Interviewer: We start with a 78-residue minibinder against a YhcH/YjgK/YiaL family protein from the Rhizobium/Agrobacterium group.

The target is: MITGSLHHWQFYRATLPACIISAIEAVTALDLPNLPTGRHEIDGEDIFLLIQELSTKPANQLRPEAHRRYIDIQILLEGREAYGVAFPDPHLVPIDDRLETQDIAFYPARPSEYSVELSADDFIVFFPGEFHRPCCEIGAPLAIRKAVIKIDARLLASH

The starting binder is: GRRRREEWIVRLDGYRADVVAIDDDDDDDPMVTVYIEVTDPDGVVVARVPLRQPAKPARGQSPVFRALRLLKRIVAAR

Structure prediction before any mutation:
């Protein structure tokens, strides 16, 4: 898991994997406020962008999730959003496994879960297997807009 | 017409690339014509790049990535 801000990531961007740098650069160069919600291809199936407009919910109405194929870069564009996060645990059995068809599995809540709060232009990178509970409210429901970059994890081995 | 059309606006350092990608509507030769027009911060067009590429380009050769690389070269040359 990597946490950062679009206003500060230039300080350490050279230490990030090249595919993450390239994807953030390409997406932040787009006209994000005017992109329609839905899926946008950035580079075929290797890199795609989801523009989402959602309402945050109480954390107990949301489930922790993890992915297998894609790196998940969550960039908040408007509003405020909290993420429940926990260290990966290979012994946990998913309560709803959709990895083969949708690249997502849902897991039980964990006592070690902690909260990370995002403001506009903050981001979190979730690598495959990293547990996250997105779309959690901070005190009250709030409308949010976010960019979710999906990068095929095979690109981590490419030069 | 019936051609599929994708449009992007890509920005870097006050420069703007308007990108249009149009499928050639030919199943035997699945190609895309890509037009990239770059405007400087003063509104002056400084590049127009028409090119033709496979509809499924090699990794890193999507219209968005090609436009961003062109912008980087133009910005570096100023």
């Amino acid at each position: 898991m990597i946490t950062g801000s679009l206003h500060h990531w230039q300080f350490y961007r050279a230490t990030l994997p090249a595919c993450i740098i390239s994807a953030i650069e390409a997406v932040t160069a787009l006209d994000l406020p005017n992109l329609p919600t839905g899926r946008h291809e950035i580079d075929g199936e290797d890199i795609f962008l989801l523009i989402q407009e959602l309402s945050t919910k109480p954390a107990n109405q949301l489930r922790p999730e993890a992915h297998r194929r894609y790196i998940d870069i969550q960039i908040l564009l408007e509003g405020r959003e909290a993420y429940g996060v926990a260290f990966p645990d290979p012994h946990l059995v998913p309560i709803d496994d959709r990895l083969e068809t949708q690249d997502i599995a849902f897991y039980p809540a964990r006592p070690s879960e902690y909260s990370v709060e995002l403001s506009a232009d903050d981001f979190i990178v979730f690598f495959p297997g990293e547990f996250h509970r997105p779309c959690c409210e901070i005190g009250a429901p709030l409308a949010i807009r976010k960019a979710v970059i999906k990068i095929d994890a095979r690109l981590l081995a490419s030069h | 017409g019936r051609r599929r059309r994708e449009e992007w606006i890509v920005r870097l350092d006050g420069y703007r690339a308007d990108v249009v990608a149009i499928d050639d509507d030919d199943d035997d030769d699945p190609m895309v014509t890509v037009y990239i027009e770059v405007t400087d911060p003063d509104g002056v067009v400084v590049a127009r790049v028409p090119l033709r590429q496979p509809a499924k380009p090699a990794r890193g050769q999507s219209p968005v990535f090609r436009a961003l690389r062109l912008l980087k070269r133009i910005v570096a040359a100023r």

How does it sit?

Designer: Every structure and outcome here is a computed prediction, and real binding may differ. On the binder's first strand, Trp8 rests against target Leu30, His40 and Ile42, and Arg11 pairs backbones with target Ala29. A loop carrying Arg59, Gly60 and Ser62 reaches target Ile42, Asp43, Asp46 and Leu155. From the binder's helix, Phe65 nestles among target Ser22, Ala26, Ile42, Asp43 and Ile47, while Leu68 and Lys72 meet target Glu25.

Interviewer: The first trial mutates the binder with E6R/R11N/P50R. Only Arg11 has a steady contact, that backbone bond. Would you expect this to help?

Designer: Yes, it should help, and it becomes the parent, the design we build on. Arg6 forms a salt bridge with target Glu41, whose backbone now bonds to binder Trp8, and Asn11 adds a hydrogen bond to target Ala29's backbone. Replacing a like charge with an opposite one plausibly contributes, though no mutation is isolated.

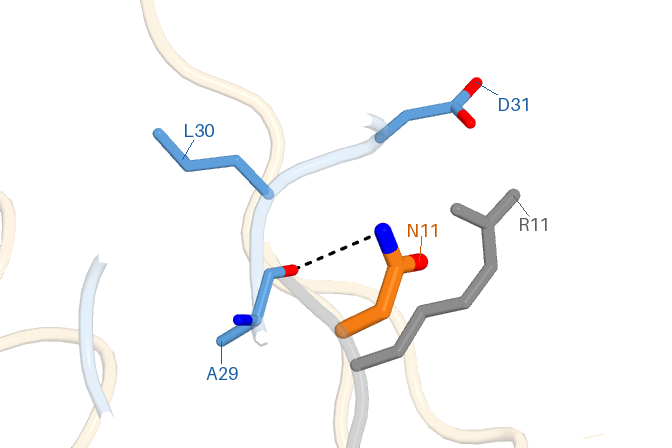
R11N beside target Ala29, Leu30 and Asp31, with the old side chain gray, the new one orange and target residues blue. Throughout, dashed lines are the polar contacts of just the one model drawn; only those that persist from model to model count as bonds in the text.

Interviewer: Arg6 pairs with target Glu41, Ser62 bonds to target Ile42's backbone, and Phe65 fills its pocket. Is R6K/S62T/F65I an improvement?

Designer: No, it's predicted to be a large step backward. Thr62 keeps the bond, but Lys6 loses the bridge and Ile65 only grazes target Ala26 and Ile42. Isoleucine probably cannot cover the surface the ring does.

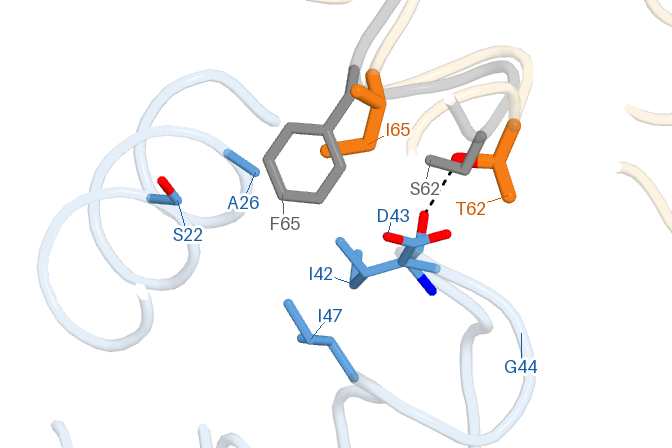
F65I and S62T among target Ser22, Ala26, Ile42, Asp43 and Ile47.

Interviewer: R6K/R59E/K72L changes the residues bridging to target Glu41, Asp46 and Glu25, respectively. Is binding preserved?

Designer: No, predicted binding is greatly reduced, and the binder has no reliable placement. Disturbing several charge pairs on this acidic surface may be too much.

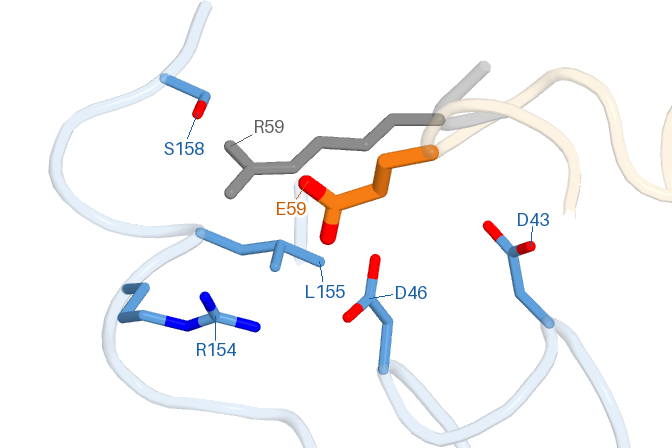
R59E laid onto the parent's pose, near target Asp46, Arg154 and Leu155.

Interviewer: Ile9 skims target Ala29 to Asp31, Gly60's backbone bonds to target Asp43, and Leu68 leans on target Glu25. Does I9L/G60L/L68I favor binding or disfavor it?

Designer: The prediction disfavors it. Leu60 keeps the bond and reaches target Ser22, and Ile68 shifts to target Ala26. However, Asn11 loses its added bond, and binder Val64 loses its contact with target Ile42, suggesting a subtly different seating.

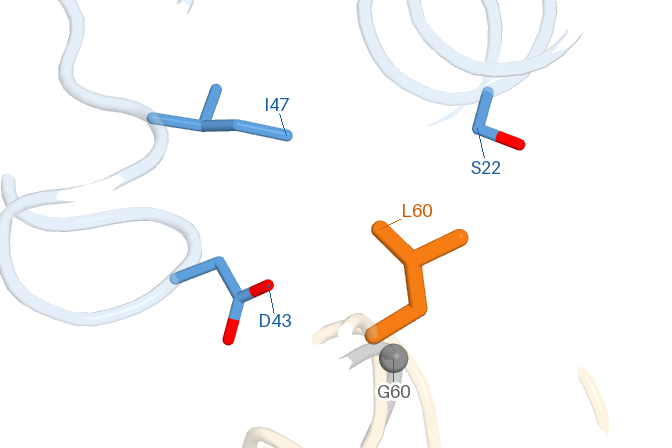
G60L near target Ser22, Asp43 and Ile47.

Interviewer: Arg4 brushes target Glu41, Asn11 bonds to target Ala29, and Phe65 occupies the pocket. Should R4Y/N11T/F65M help engagement?

Designer: No, it's expected to hinder it. Thr11 keeps asparagine's bonds, but Met65 retains only target Asp43, and Trp8 loses its hydrogen bond. A flexible chain may be a poor substitute for the broad ring.

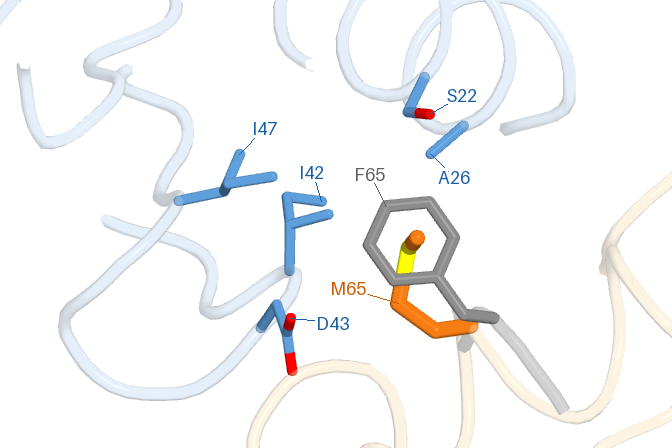
F65M among target Ser22, Ala26, Ile42, Asp43 and Ile47.

Interviewer: N11Q/P57R/F65L changes the same asparagine and phenylalanine, plus Pro57, which has no steady contact. Does it improve on the parent?

Designer: No, it's a predicted step backward. Gln11 keeps only the backbone pairing, Arg57 grazes target Gly44, and Leu65 holds only target Asp43. Being hydrophobic seems insufficient for this pocket.

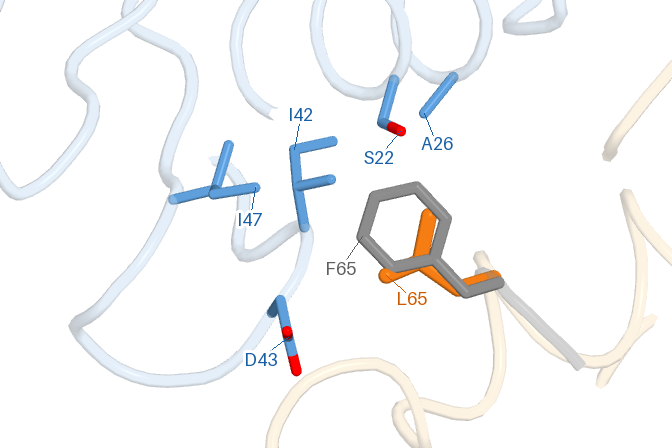
F65L among target Ser22, Ala26, Ile42, Asp43 and Ile47.

Interviewer: R6M/N11L/R59E replaces the partners of target Glu41, Ala29 and Asp46. Is binding preserved?

Designer: Yes, essentially preserved in the prediction, and the parent stays. Both salt bridges go, but Leu11 keeps the backbone pairing and meets target Asp31, while Glu59 lies against target Leu155. The new packing may compensate. This also casts suspicion on K72L in the earlier R59E variant.

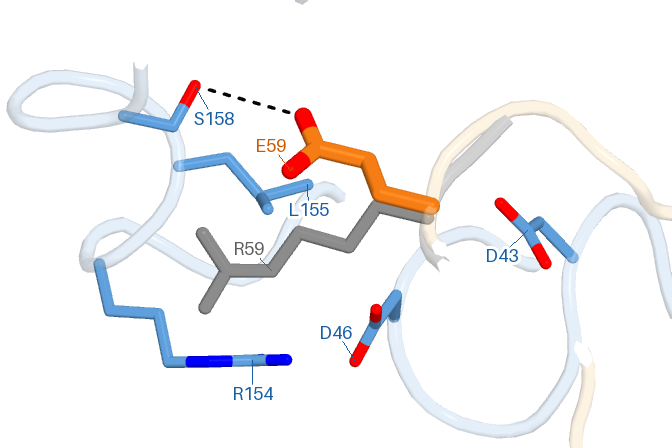
R59E near target Asp46, Leu155 and Ser158.

Interviewer: In N11Q/Y15F/R48T, Asn11 bonds to target Ala29, while Tyr15 and Arg48 have no lasting contact. Is binding favored or disfavored?

Designer: Neither, the prediction suggests. Gln11 gives up the side-chain bond but keeps the backbone pairing, so that extra bond looks dispensable. The earlier N11Q variant probably suffers from its other mutations.

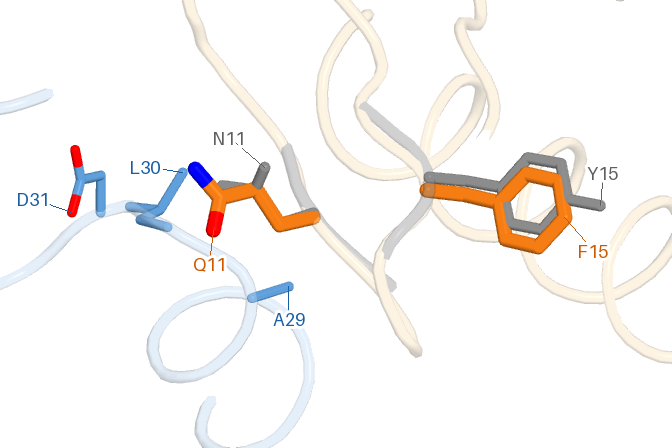
N11Q and Y15F, with target Ala29, Leu30 and Asp31.

Interviewer: Ser62 and Val64 both contact target Ile42, and Leu68 meets target Glu25. Would you expect S62L/V64W/L68I to help?

Designer: No, it should hinder engagement severely, and no dependable pose emerges. Leucine lacks serine's hydrogen-bonding hydroxyl and tryptophan may crowd the interface, but their effects can't be separated.

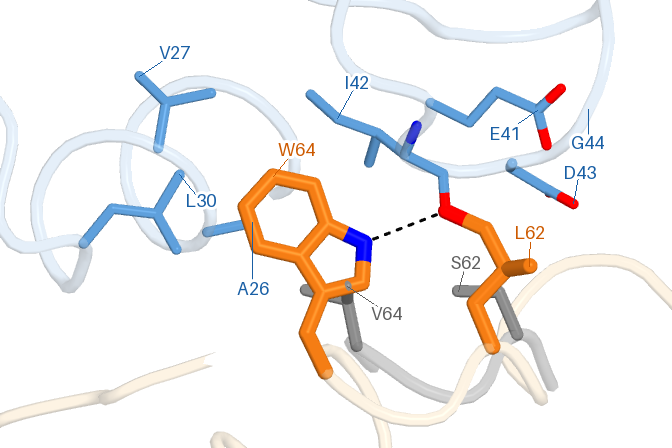
V64W and S62L near target Ala26, Leu30, Ile42 and Asp43.

Interviewer: R6L/R59H/K72V replaces the residues paired with target Glu41, Asp46 and Glu25. Is that an improvement?

Designer: No, it's a major predicted setback, with the binder's position uncertain. Since another variant tolerates losing both arginines, losing Lys72 is the likeliest cause.

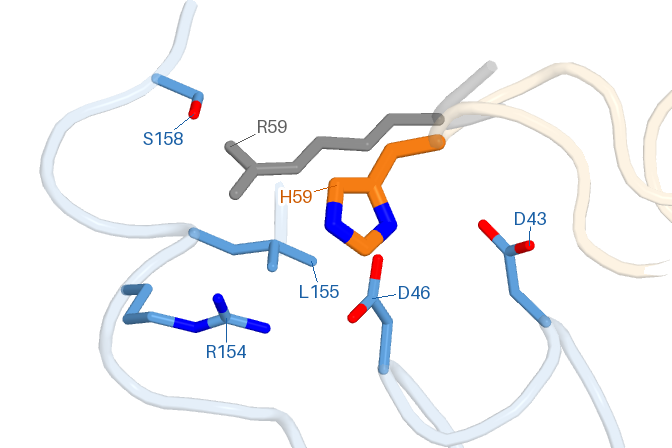
R59H laid onto the parent's pose, near target Asp46, Leu155 and Ser158.

Interviewer: Glu7 has no steady partner, Asn11 bonds to target Ala29, and Gly60 to target Asp43. Does E7R/N11Q/G60R preserve binding?

Designer: Yes, predicted binding is essentially preserved. Gln11 and Arg60 keep the backbone bonds, which presumably depend little on the side chain, and Arg7 finds no partner.

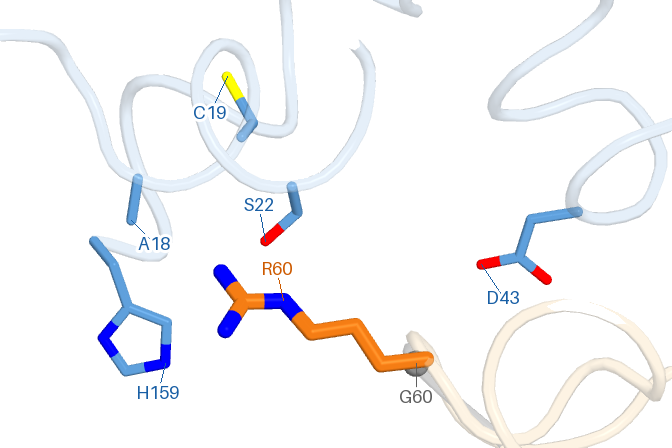
G60R near target Cys19, Ser22 and Asp43.

Interviewer: On the helix, Phe65 fills the pocket while Leu68 and Lys72 contact target Glu25. Does F65M/L68I/K72S favor binding or disfavor it?

Designer: It strongly disfavors predicted binding, leaving no trustworthy pose. The likely reason is that the ring and the salt bridge, the helix's apparent anchors, go together.

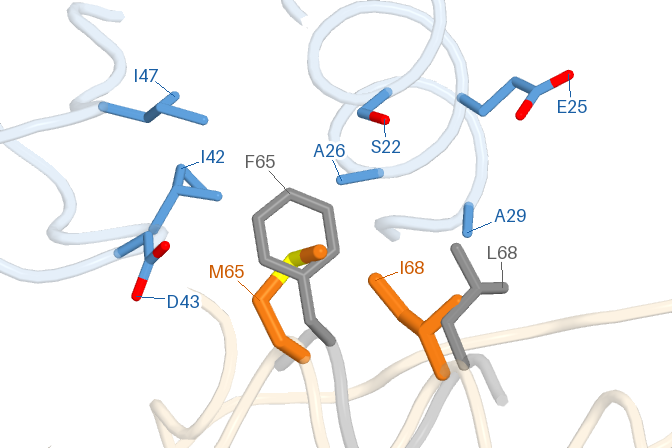
F65M and L68I near target Glu25, Ala26 and Ile42.

Interviewer: Val34 and Ala47 make no steady contact. Arg59 bridges to target Asp46, touches target Leu155 and bonds to target Ser158. Should V34I/A47E/R59P help?

Designer: Yes, it's expected to help, and this becomes the parent. Pro59 keeps only the contact with target Leu155, and Ile34 and Glu47 gain none, so contacts don't explain it. Proline might stiffen the loop, or the strand mutations might affect the fold.

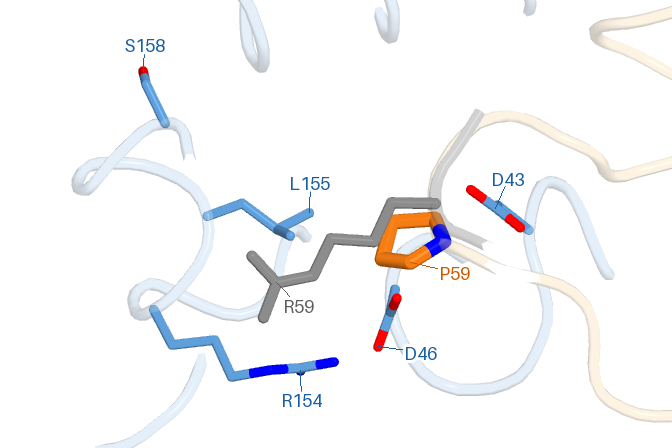
R59P near target Asp46, Leu155 and Ser158.

Interviewer: T39S/V44R/L51I changes residues with no stable hold on the target. Is it an improvement over the new parent?

Designer: No, it's predicted to be on par. The replacements also stay clear of the target, which probably explains it.

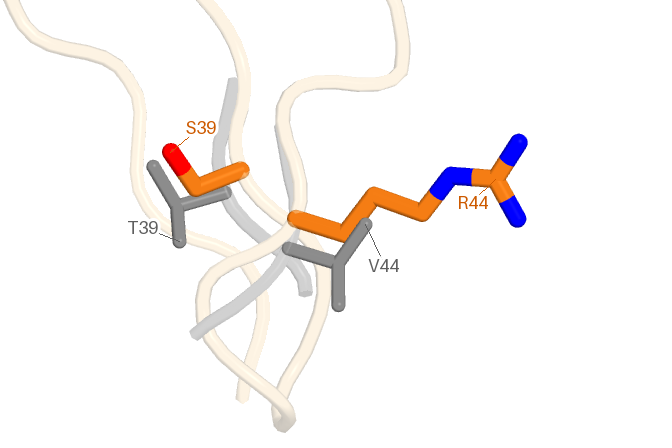
T39S and V44R, with no target residue close enough to draw.

Interviewer: Asp13, Val32 and Thr39 likewise lack steady contacts. Is binding preserved with D13E/V32T/T39S?

Designer: Yes, essentially preserved as modelled, and the parent stays. None gains a contact, and the binder seems to accommodate these modest changes.

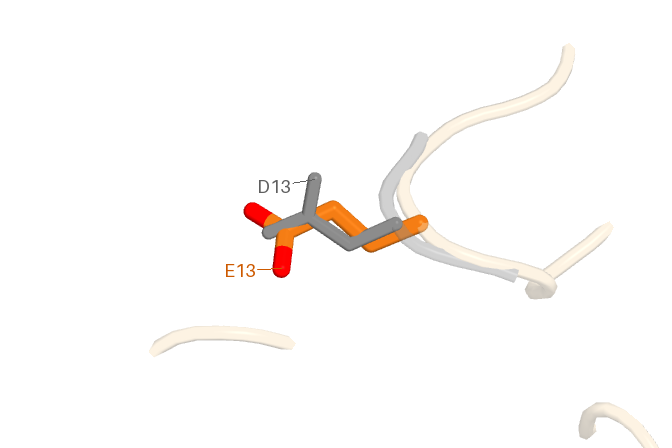
D13E, with no target residue close enough to draw.

Interviewer: Ile9 skims the target, Leu68 rests on target Glu25 and Ala26, and Lys72 pairs with that glutamate. Which way does I9L/L68I/K72H move binding?

Designer: Predicted binding is strongly disfavored. Leu9 still only skims, Ile68 keeps just target Ala26, and His72 has no steady partner. Histidine is shorter than lysine and mostly uncharged, and losing the hold on target Glu25 probably drives the decline.

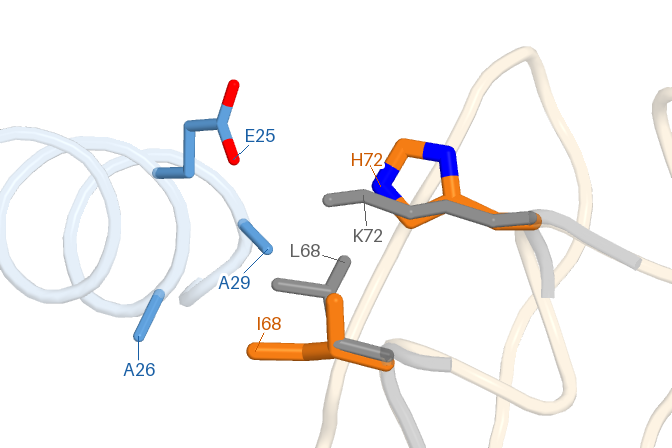
L68I and K72H beside target Glu25, Ala26 and Ala29.

Interviewer: I9F/F65N/L68R replaces the lightly touching Ile9, the pocket's ring, and the leucine on target Glu25 and Ala26. Would you expect it to help?

Designer: No, it should hinder engagement greatly, and the prediction settles on no clear arrangement. Polar side chains probably suit the helix's largely nonpolar packing poorly.

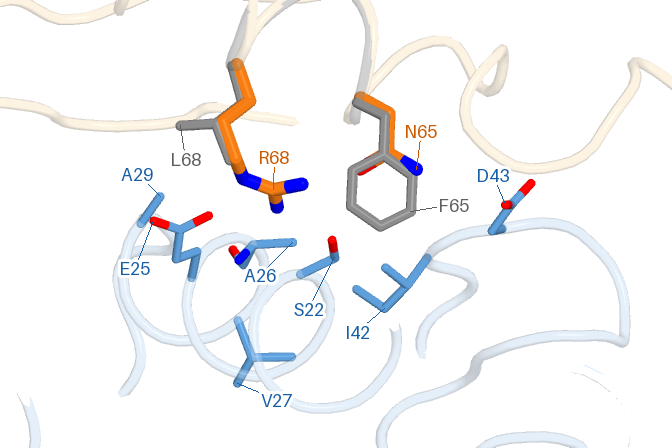
F65N and L68R laid onto the parent's pose, near target Glu25, Ala26 and Ile42.

Interviewer: Arg4 brushes target Glu41, Val10 grazes target Ala29 and Leu30, and Pro59 lies on target Leu155. Is R4N/V10R/P59Y an improvement?

Designer: No, it's a large predicted step backward, with no reliable contacts to explain it. Arg10 might disrupt the first strand, or Tyr59 might reshape the loop.

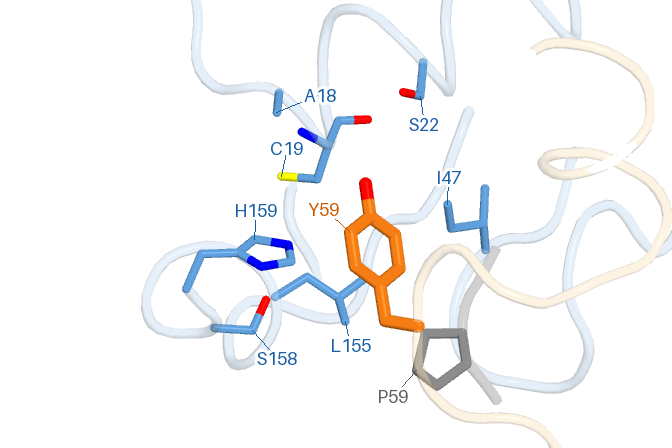
P59Y near target Cys19, Leu155 and Ser158.

Interviewer: Which design comes out best overall?

Designer: The one carrying E6R/R11N/P50R and V34I/A47E/R59P. It is predicted to bind far better than the start, with a confidently modelled interface.

Its sequence is: GRRRRREWIVNLDGYRADVVAIDDDDDDDPMVTIYIEVTDPDGVVVERVRLRQPAKPAPGQSPVFRALRLLKRIVAAR

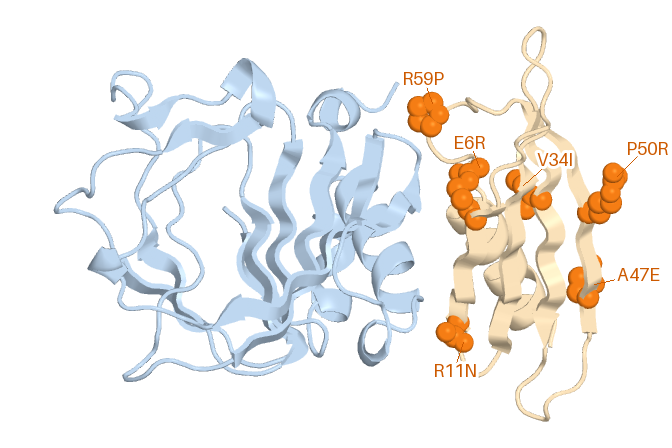
The final complex, with the target pale blue, the binder pale orange and side chains that differ from the start as orange spheres.

Interviewer: So what does this target want from a binder?

Designer: The predictions favor a helix with phenylalanine at 65, filling the pocket around target Ala26, Ile42 and Ile47, plus leucine at 68 and lysine at 72 to hold target Glu25. On the first strand, they favor Arg6 and Trp8 engaging target Glu41, though the arginine seems replaceable, and a backbone pairing from position 11 to target Ala29, which accepts several side chains. In the loop, they favor Pro59 against target Leu155, a backbone bond from 60 to target Asp43, and a small hydroxyl side chain at 62 for target Ile42's backbone.

Because the mutations come in groups, these individual roles are inferred. Still, every variant that replaces binder Phe65, Leu68 or Lys72 has poorer predicted binding, so the changes to avoid are removing that ring, swapping that leucine and giving up that positive charge.